The target was the Knr4/Smi1-like domain-containing protein, with the sequence: MWKDYFQGISKDCIFSTPATKDEIDKVESLLNVSLPQEFKEIIFETNGVKESGLGLIWPLERIINENKHYRDGVLEEYYMPFGNLVFFADSGIGDLFAFPVAQDGVCRDDVFVWNHINDSRMWVAPSVTTYAEWWLNGNLEI

The starting antibody Fv, numbered sequentially along each chain, was: VH: EVQLVESGGGLIQPGGSLRLSCAASGLTVRISVISWVRQAPGKGLEWVSVLDIRGRTNYAGSVKGRFTISRDNSKNTLYLQMNSLRAEDTAVYYCARPEGLNGGLVWGQGTTVTVSS VL: DIQMTQSPSSLSASVGDRVTITCRASQSYKYLLNWYQQKPGKAPKLLIYAASKLQSGVPSRFSGSGSGTDFTLTISSLQPEDFATYYCQQNHGDGTMTFGPGTKVDIK

Co-folded model of the target and the binder:
């Protein structure tokens, strides 16, 4: 179902093996968050999504690794804390796409971009699927 | 104004070592994604290496194992340590960084490395 | 490894001509494609970013088009200062990149 949606946007989308419930639960436990429902549905079908060479959605292992690094305090002299974001994709130039995290640890459905140069956290899409569509079609406004 | 100034080029024998510097002003190297790009005489541009803000590195296959990219945050300077130099490493070396989300590069003026017997 | 080609490798043209240069990549990175102009002894100069967006200070006679794997740089009316070598460059989403081999534009 979600694979068909992504292939409808671009036939060059590449998928991976589905993630298990245990793998998703591990990410939520390690990061102390609740991931967006639509995102979890996608990951249950494919653990990450690429369009040719573009990483549209990272696999769960990378999500854990990247978010643990940004949350470890090493960058705090340059940036505000990252506990209010869960990164799930990169732009390739240092900027990252993220779900915002509410005070109760529940991720919102909308997508922000973190700008590594000036630390801005700006809304770019109402959902991960809209983010993917707009980026692939050249309509993502940043 | 962002400026990138390369230095450390020179004439070196094959098998030798050389360290290039890229001094930055108007940006903070610690939180920048910066590449080395080279151009052999009369030839095109070739990407060499990149260092990201997490300290992760990547290298072109032709230099992997011989070149090391690094930075010194107190000096706001990027380095390229070049070991086991070969004649084909003869080039002008630029440092360059993306400006903006889609990655158009801002370039330094280059420093020349000549590897010759 | 990502391969990039440019066509033609060189061309001769007169002032006022319309010039078209193409770039093909072996792998798609969507709109992450830039064009540079380089004159002898100088660092490359950015002309076009994100496949089609004109860099500040670049004359409007330059335009870019394409996405995915096939891209075009167009100079609508060649000027004397446009005789140079032109490179496409693709970003790969992980901080790595590849340059096209270049297209030399000479005076006819």
């Amino acid at each position: 179902m979600w694979k068909d949606y992504f292939q409808g946007i671009s036939k060059d989308c590449i998928f991976s093996t589905p993630a298990t419930k245990d793998e998703i639960d591990k990410v939520e436990s390690l990061l102390n968050v609740s991931l967006p429902q639509e995102f979890k549905e996608i990951i249950f079908e494919t653990n990450g999504v690429k369009e040719s060479g573009l990483g549209l959605i990272w696999p769960l292992e990378r999500i854990i690794n990247e978010n643990k690094h940004y949350r470890d305090g090493v960058l705090e002299e340059y940036y505000m804390p990252f506990g209010n974001l869960v990164f799930f994709a990169d732009s390739g130039i240092g900027d990252l796409f993220a779900f915002p995290v509410a005070q109760d640890g529940v991720c919102r459905d909308d997508v922000f971009v973190w700008n590594h140069i000036n630390d801005s956290r700006m809304w770019v899409a109402p959902s991960v699927t809209t983010y993917a569509e707009w980026w692939l079609n050249g309509n993502l406004e940043i | 104004e962002v400026q990138l100034v390369e230095s450390g080029g020179g004439l070196i024998q094959p098998g030798g070592s050389l360290r290039l510097s890229c001094a930055a002003s108007g940006l903070t190297v610690r939180i920048s994604v910066i590449s080395w790009v080279r151009q052999a005489p009369g030839k095109g541009l070739e990407w060499v290496s990149v260092l990201d803000i997490r300290g992760r590195t990547n290298y072109a296959g032709s230099v992997k194992g011989r070149f090391t990219i690094s930075r010194d945050n107190s000096k706001n300077t990027l380095y390229l340590q070049m070991n086991s130099l070969r004649a084909e490493d003869t080039a002008v070396y630029y440092c360059a960084r993306p400006e903006g989300l889609n990655g158009g590069l801002v370039w330094g003026q280059g420093t020349t490395v000549t590897v010759s017997s | 490894d990502i391969q990039m080609t440019q066509s033609p490798s060189s061309l001769s043209a007169s002032v006022g001509d319309r010039v078209t240069i193409t770039c093909r990549a072996s792998q798609s990175y969507k709109y992450l494609l830039n064009w540079y102009q380089q004159k002898p002894g100088k660092a490359p100069k950015l002309l076009i970013y994100a496949a089609s967006k004109l860099q500040s200070g670049v004359p409007s006679r330059f335009s870019g088009s394409g996405s995915g794997t096939d891209f075009t740089l167009t100079i609508s009316s060649l000027q004397p200062e446009d005789f140079a070598t032109y490179y496409c460059q693709q970003n790969h989403g992980d901080g790595t990149m590849t340059f096209g081999p270049g297209t030399k534009v000479d005076i006819k």

All structures and binding outcomes described here came from prediction, and none from measurement.

The first candidate carried L:S28N and L:Y29I (L: marks the binder's light chain, H: its heavy chain, and target residues have no prefix). After these replacements, the binder showed a predicted loss in affinity relative to the starting design. Both positions lay in CDR-L1, where L:S28 had grazed E51 and S52, and L:Y29 had grazed G53. The candidate could not be placed reliably on the target, and such faint original contacts did little to explain the loss. The starting design remained the running best.

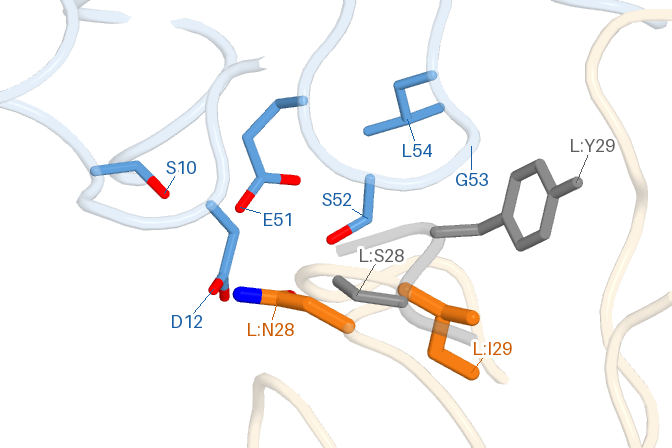
L:S28N and L:Y29I laid onto the earlier pose near E51, S52 and G53, with old side chains in gray, new ones in orange and target residues in blue. In every panel, a dashed line is a polar contact in that particular model; some don't hold up in repeat predictions, and the text doesn't count them.

For H:I53F with L:S28T, the model indicated impaired binding, and neither was kept. H:I53, in CDR-H2, had rested against W114 and H116, while L:S28 had only brushed the target. No trustworthy pose emerged. A rigid phenyl ring may have fitted poorly where a branched aliphatic chain had sat, although the light-chain change could also have contributed.

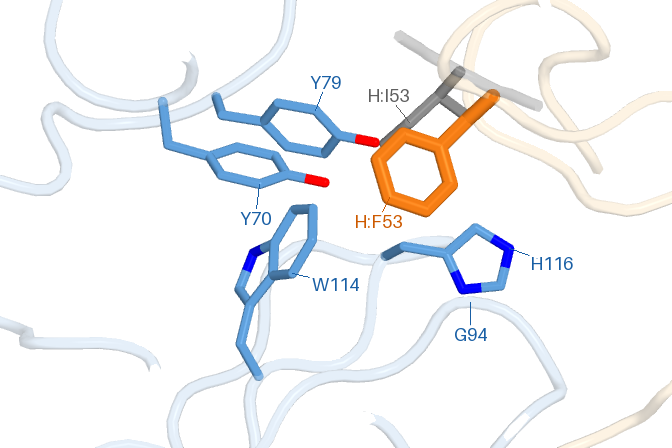
H:I53F with target residues Y70, Y79, W114 and H116.

H:I31S, paired with the same L:S28T, appeared detrimental to predicted binding and was set aside. In CDR-H1, H:I31 had lain against the rings of Y78 and Y79, a nonpolar surface that a small, polar serine would cover poorly. The pose was again uncertain. Since every candidate so far had also altered L:S28, the heavy-chain effects could not be separated from it.

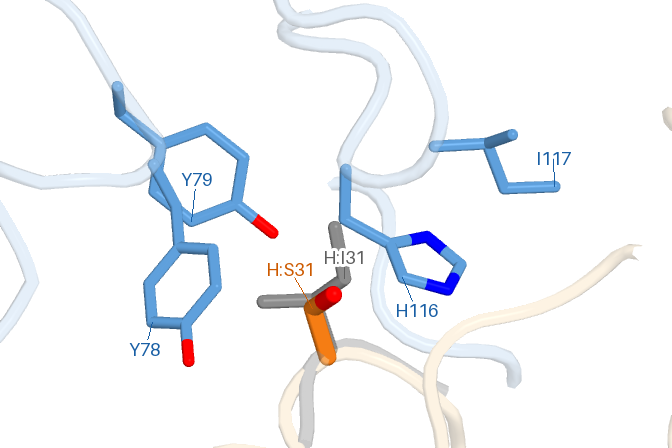
H:I31S laid onto the earlier pose beside Y78 and Y79.

What H:G100T and H:L101I did to predicted binding was strengthen it, and this pair of CDR-H3 replacements gave a new running best. H:T100 skimmed I93, as the glycine had. H:L101 had packed against I142 alone, whereas H:I101 also reached S91, I93 and D95. Broader burial of a hydrophobic side chain was a plausible source of the gain, though the threonine may have helped by shaping the loop.

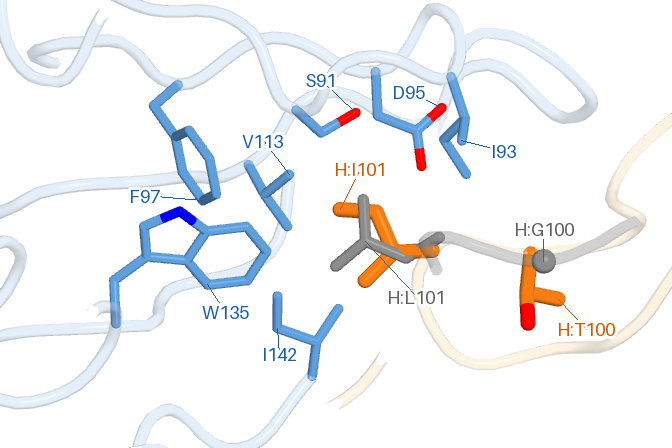
H:G100T and H:L101I with S91, I93, D95 and I142.

The next candidate combined H:R30G, H:N102Q and L:G93Y, and its computed effect on binding was strongly unfavorable. H:R30 had leaned on Y78, a contact that glycine has no side chain to make, while H:N102 had lacked a stable partner. L:G93, in CDR-L3, had lain just within reach of G53, L54, D90 and G92, where a tyrosine may have been too bulky. Without a dependable pose these explanations remained tentative, and all three replacements were dropped.

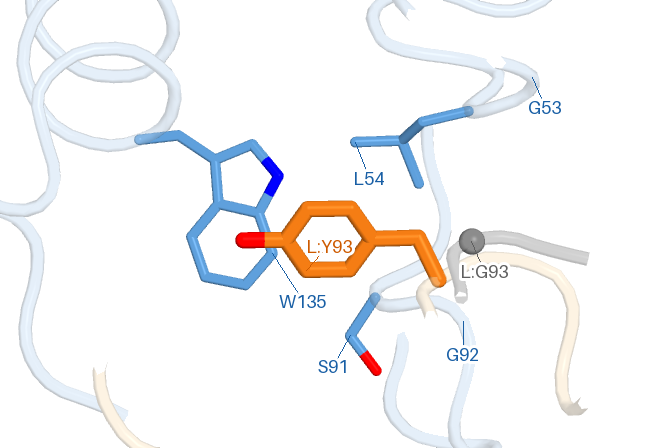
L:G93Y with G53, L54, S91, G92 and W135.

After H:I53T and L:K30L, predicted affinity fell far below that of the running best, which was retained. H:I53 had been packing against H116, and L:K30 had both rested on N137 and hydrogen-bonded to its backbone. Threonine offers less nonpolar surface than isoleucine, and a leucine side chain cannot donate a hydrogen bond. Either deficit might have mattered, but the model found no convincing arrangement in which to judge them.

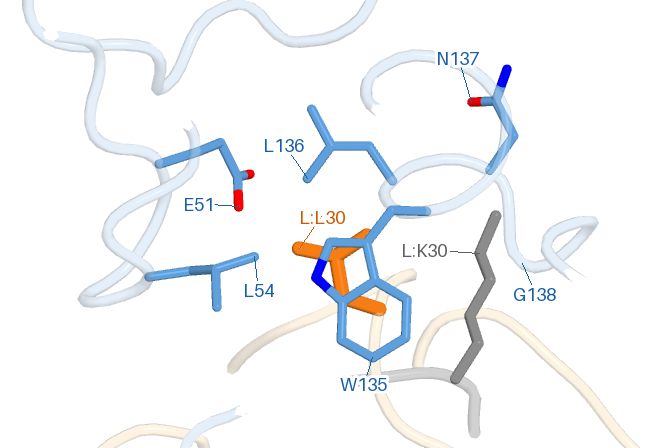
L:K30L laid onto the earlier pose near L136, N137 and G138.

For H:I101L with L:N91Y, the model indicated improved binding, and the candidate became the running best. The restored leucine made only glancing contact with I142, giving up the isoleucine's wider packing. In CDR-L3, however, L:Y91 settled against I93, where the asparagine had made no lasting contact. An aromatic ring covering this hydrophobic residue seemed the likelier source of the gain, although it was never tested alone.

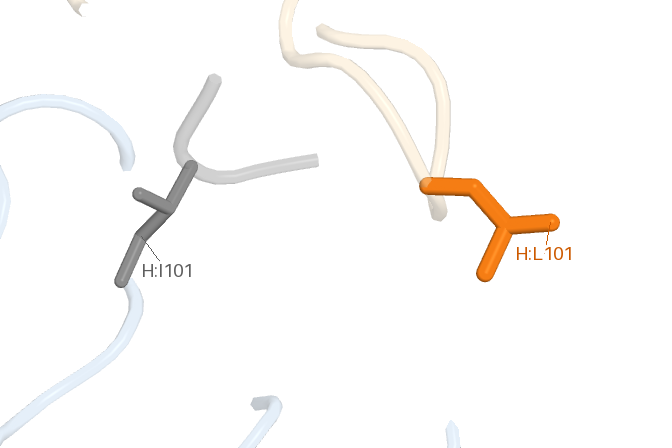
H:I101L, with the old binder laid onto the new pose and no target residue near enough to be drawn.

H:T100F with L:K53Y appeared highly detrimental to predicted binding and was not carried forward. In the running best, H:T100 had come to pack against I117 and form a backbone hydrogen bond with N115. The phenylalanine instead lay against D95, V113, N115 and I142, and the pose shifted. In CDR-L2, L:Y53 exchanged the lysine's salt bridge with E141 for a hydrogen bond to the G138 backbone. The new contacts evidently did not compensate for the displacement or the lost charge pair.

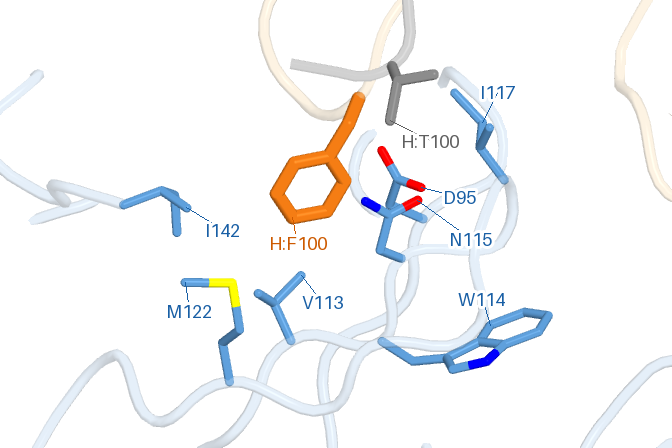
H:T100F with D95, V113, N115, I117 and I142.

What H:R30H and H:P98D did to modelled binding was weaken it severely, leaving the running best unchanged. H:R30 had rested on Y78, and H:P98, in CDR-H3, on I93. The candidate had no reliable pose, but an aspartate at H:98 would have put a charge, which is costly to bury, against a hydrophobic side chain. Histidine may also have been a poor substitute for arginine's long, flexible chain.

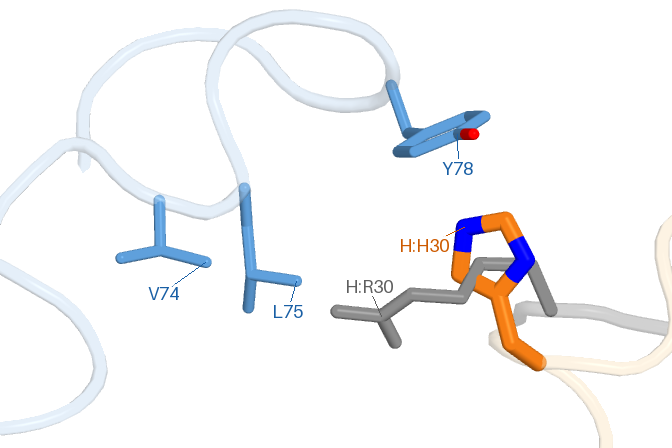
H:R30H with V74, L75 and Y78.

The following candidate introduced H:R54K and H:T100D, with a markedly unfavorable predicted effect, and was discarded. H:R54, in CDR-H2, had formed a salt bridge with E66, hydrogen-bonded to H69 and packed against H69 and Y70. Lysine preserves the charge but lacks the flat guanidinium group suited to such combined contacts. Aspartate, meanwhile, replaced a threonine that had lain against the nonpolar I117. The binder's position was too uncertain to show which mattered more.

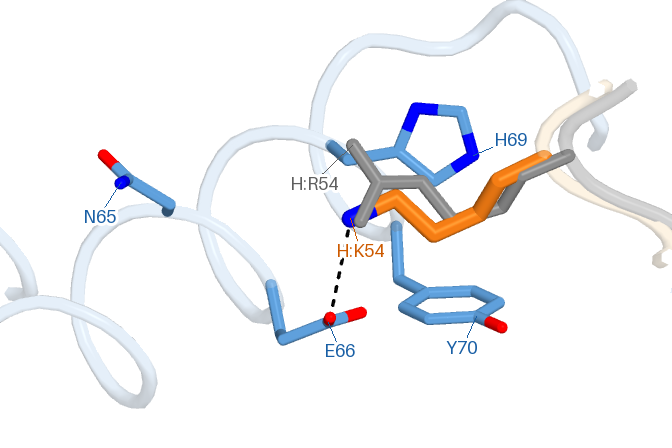
H:R54K with N65, E66, H69 and Y70.

After H:R56Y and L:Y29N, the binder showed a predicted gain in affinity and became the running best. H:R56 had paired with E66 but also sat near the like-charged R62, and the tyrosine made no persistent contact at all. L:N29 lightly touched L54, W135 and L136, where L:Y29 had by then been disengaged. Elsewhere, H:I53 gained packing on L75 and L:D94 formed a salt bridge with R62, although H:R54 now lay near R62 as well. The benefit may therefore have come from a resettling of the interface more than from either new side chain.

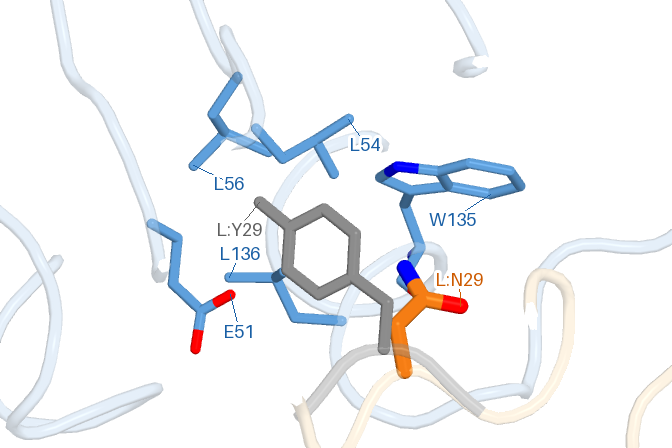
L:Y29N with L54, W135 and L136.

For H:R30V with L:L32T, the model indicated impaired binding, and the running best stood. Valine preserved the contact with Y78. In CDR-L1, however, L:L32 had packed against W135, and the shorter, more polar threonine merely grazed L54 and S91. L:N29 picked up W135, L:Y91 reached G92, and H:I31 gained a backbone hydrogen bond with Y79. The loss despite these additions suggested that leucine's hydrophobic contact was hard to replace, though the valine could not be excluded as a cause.

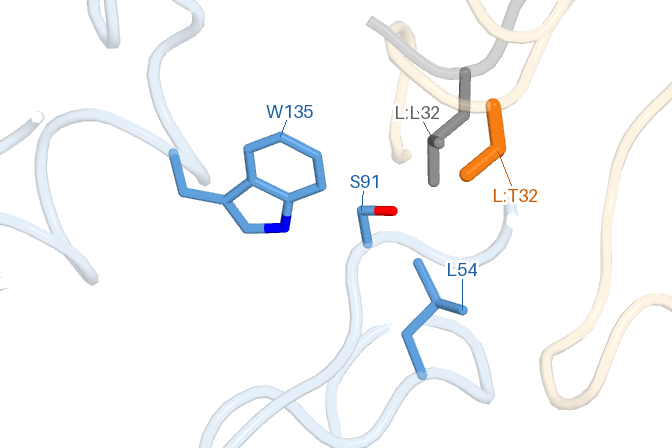
L:L32T with L54, S91 and W135.

The combination of H:I31F, H:G103Y and L:D94Q appeared very detrimental to predicted binding and was rejected. H:F31 still met Y78 and Y79, but H:T28 and H:R30 lost Y78, and H:I53 lost L75. H:Y103, replacing a CDR-H3 glycine that had skimmed I93, hydrogen-bonded to S91 and packed against S91, I93, W135 and I142. H:V33 also gained a backbone hydrogen bond with H116. The neutral L:Q94 bonded to G92 through the backbone but gave up the salt bridge with R62. The added contacts apparently counted for less than those surrendered.

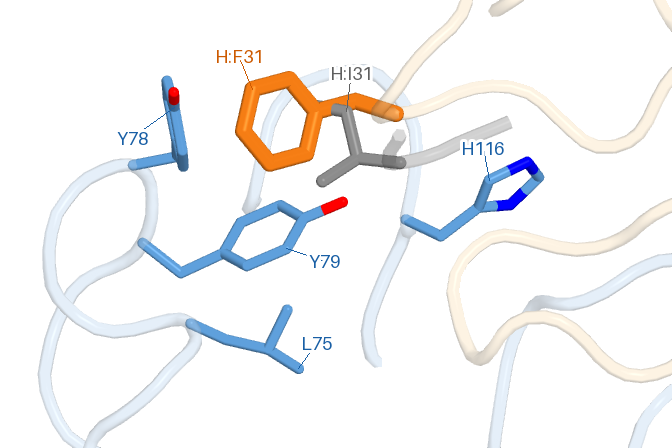
H:I31F with L75, Y78, Y79 and H116.

What H:I31F did to predicted binding when paired with H:T100E was weaken it greatly, so neither was adopted. H:E100 retained the threonine's contacts with N115 and I117 and added packing and a hydrogen bond with N118, while L:N29 gained L136 and L:Y31 gained I142. Yet H:T28 and H:R30 again left Y78, and H:I53 again left L75. The same losses in both phenylalanine candidates suggested that the larger ring displaced its neighbors, although the glutamate may have carried its own cost.

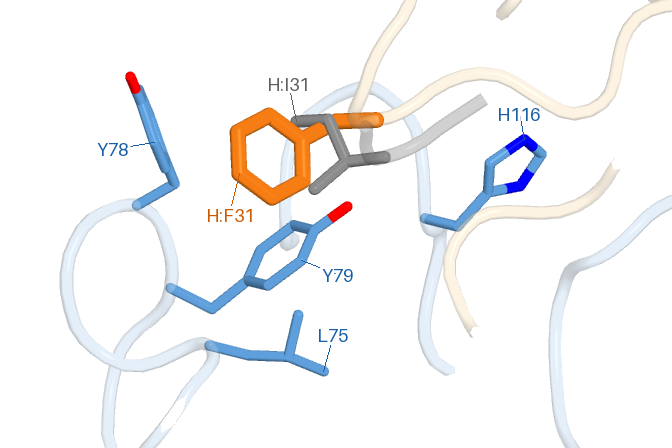
H:I31F beside Y78 and Y79, with L75 and H116 also drawn.

The next candidate brought together H:T28I, H:P98I and H:T100G, and its predicted effect was strongly favorable, making it the running best. H:I28 kept the CDR-H1 contact with Y78 using a more hydrophobic side chain, and H:I98 took over proline's place against I93. H:G100 gave up the hydrogen bond with N115 and only brushed I93, D95, H116 and I117. Around it, H:R97 gained packing on I117, and H:L101 on S91 and I93. Replacing proline and restoring glycine may have freed CDR-H3 to seat more closely, but no replacement could be credited individually.

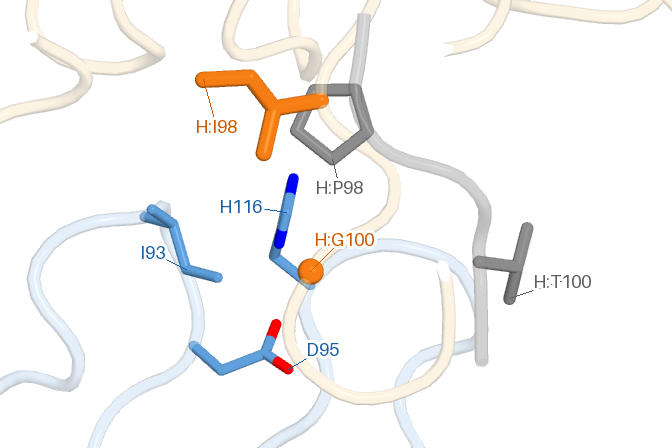
H:P98I and H:T100G near I93, D95 and H116, with the old binder laid onto the new pose.

This candidate was the best overall, with a confidently modelled interface and far better predicted binding than the starting design. Because H:100 and H:101 had reverted, it differed from the start only by H:T28I, H:R56Y, H:P98I, L:Y29N and L:N91Y.

Its sequence was: VH: EVQLVESGGGLIQPGGSLRLSCAASGLIVRISVISWVRQAPGKGLEWVSVLDIRGYTNYAGSVKGRFTISRDNSKNTLYLQMNSLRAEDTAVYYCARIEGLNGGLVWGQGTTVTVSS VL: DIQMTQSPSSLSASVGDRVTITCRASQSNKYLLNWYQQKPGKAPKLLIYAASKLQSGVPSRFSGSGSGTDFTLTISSLQPEDFATYYCQQYHGDGTMTFGPGTKVDIK

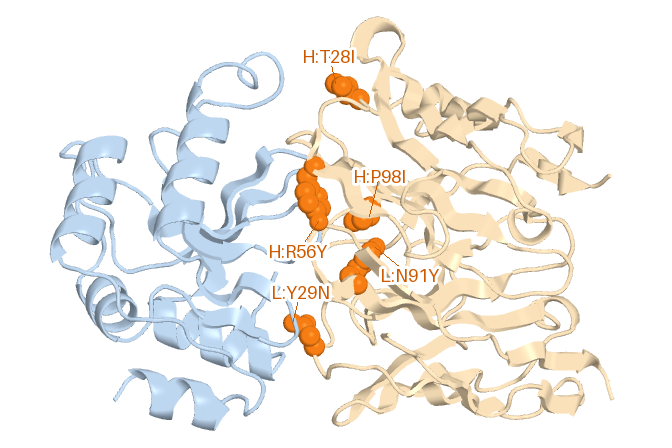
The final complex, with the target in pale blue, the binder in pale orange and side chains that differ from the start as orange spheres.

Taken together, the predictions favored hydrophobic cover of I93 by aliphatic side chains at H:98, H:101 and L:32 and a tyrosine at L:91, with H:L101 extending to W135 and I142. They also favored isoleucines at H:28 and H:31, alongside H:R30, against the Y78 and Y79 patch, and isoleucine at H:53 against L75 and H116. The preferred polar contacts were the salt bridges from H:R54 to E66 and from L:D94 to R62, together with hydrogen bonds from L:K30 and L:Y31 to the target backbone around G138 and from CDR-L3 to that of G92. A second arginine at H:56 seemed dispensable.

The predictions disfavored candidates with aromatic bulk at H:31, H:53, H:100, H:103 or L:93, acidic residues at H:98 or H:100, or small polar residues in place of H:I31, H:I53 or L:L32. Since replacements were always made in groups, these preferences remained inferences. Overall, the favored binder paired closely fitting nonpolar side chains with a small residue at H:100, and added contacts without displacing existing ones.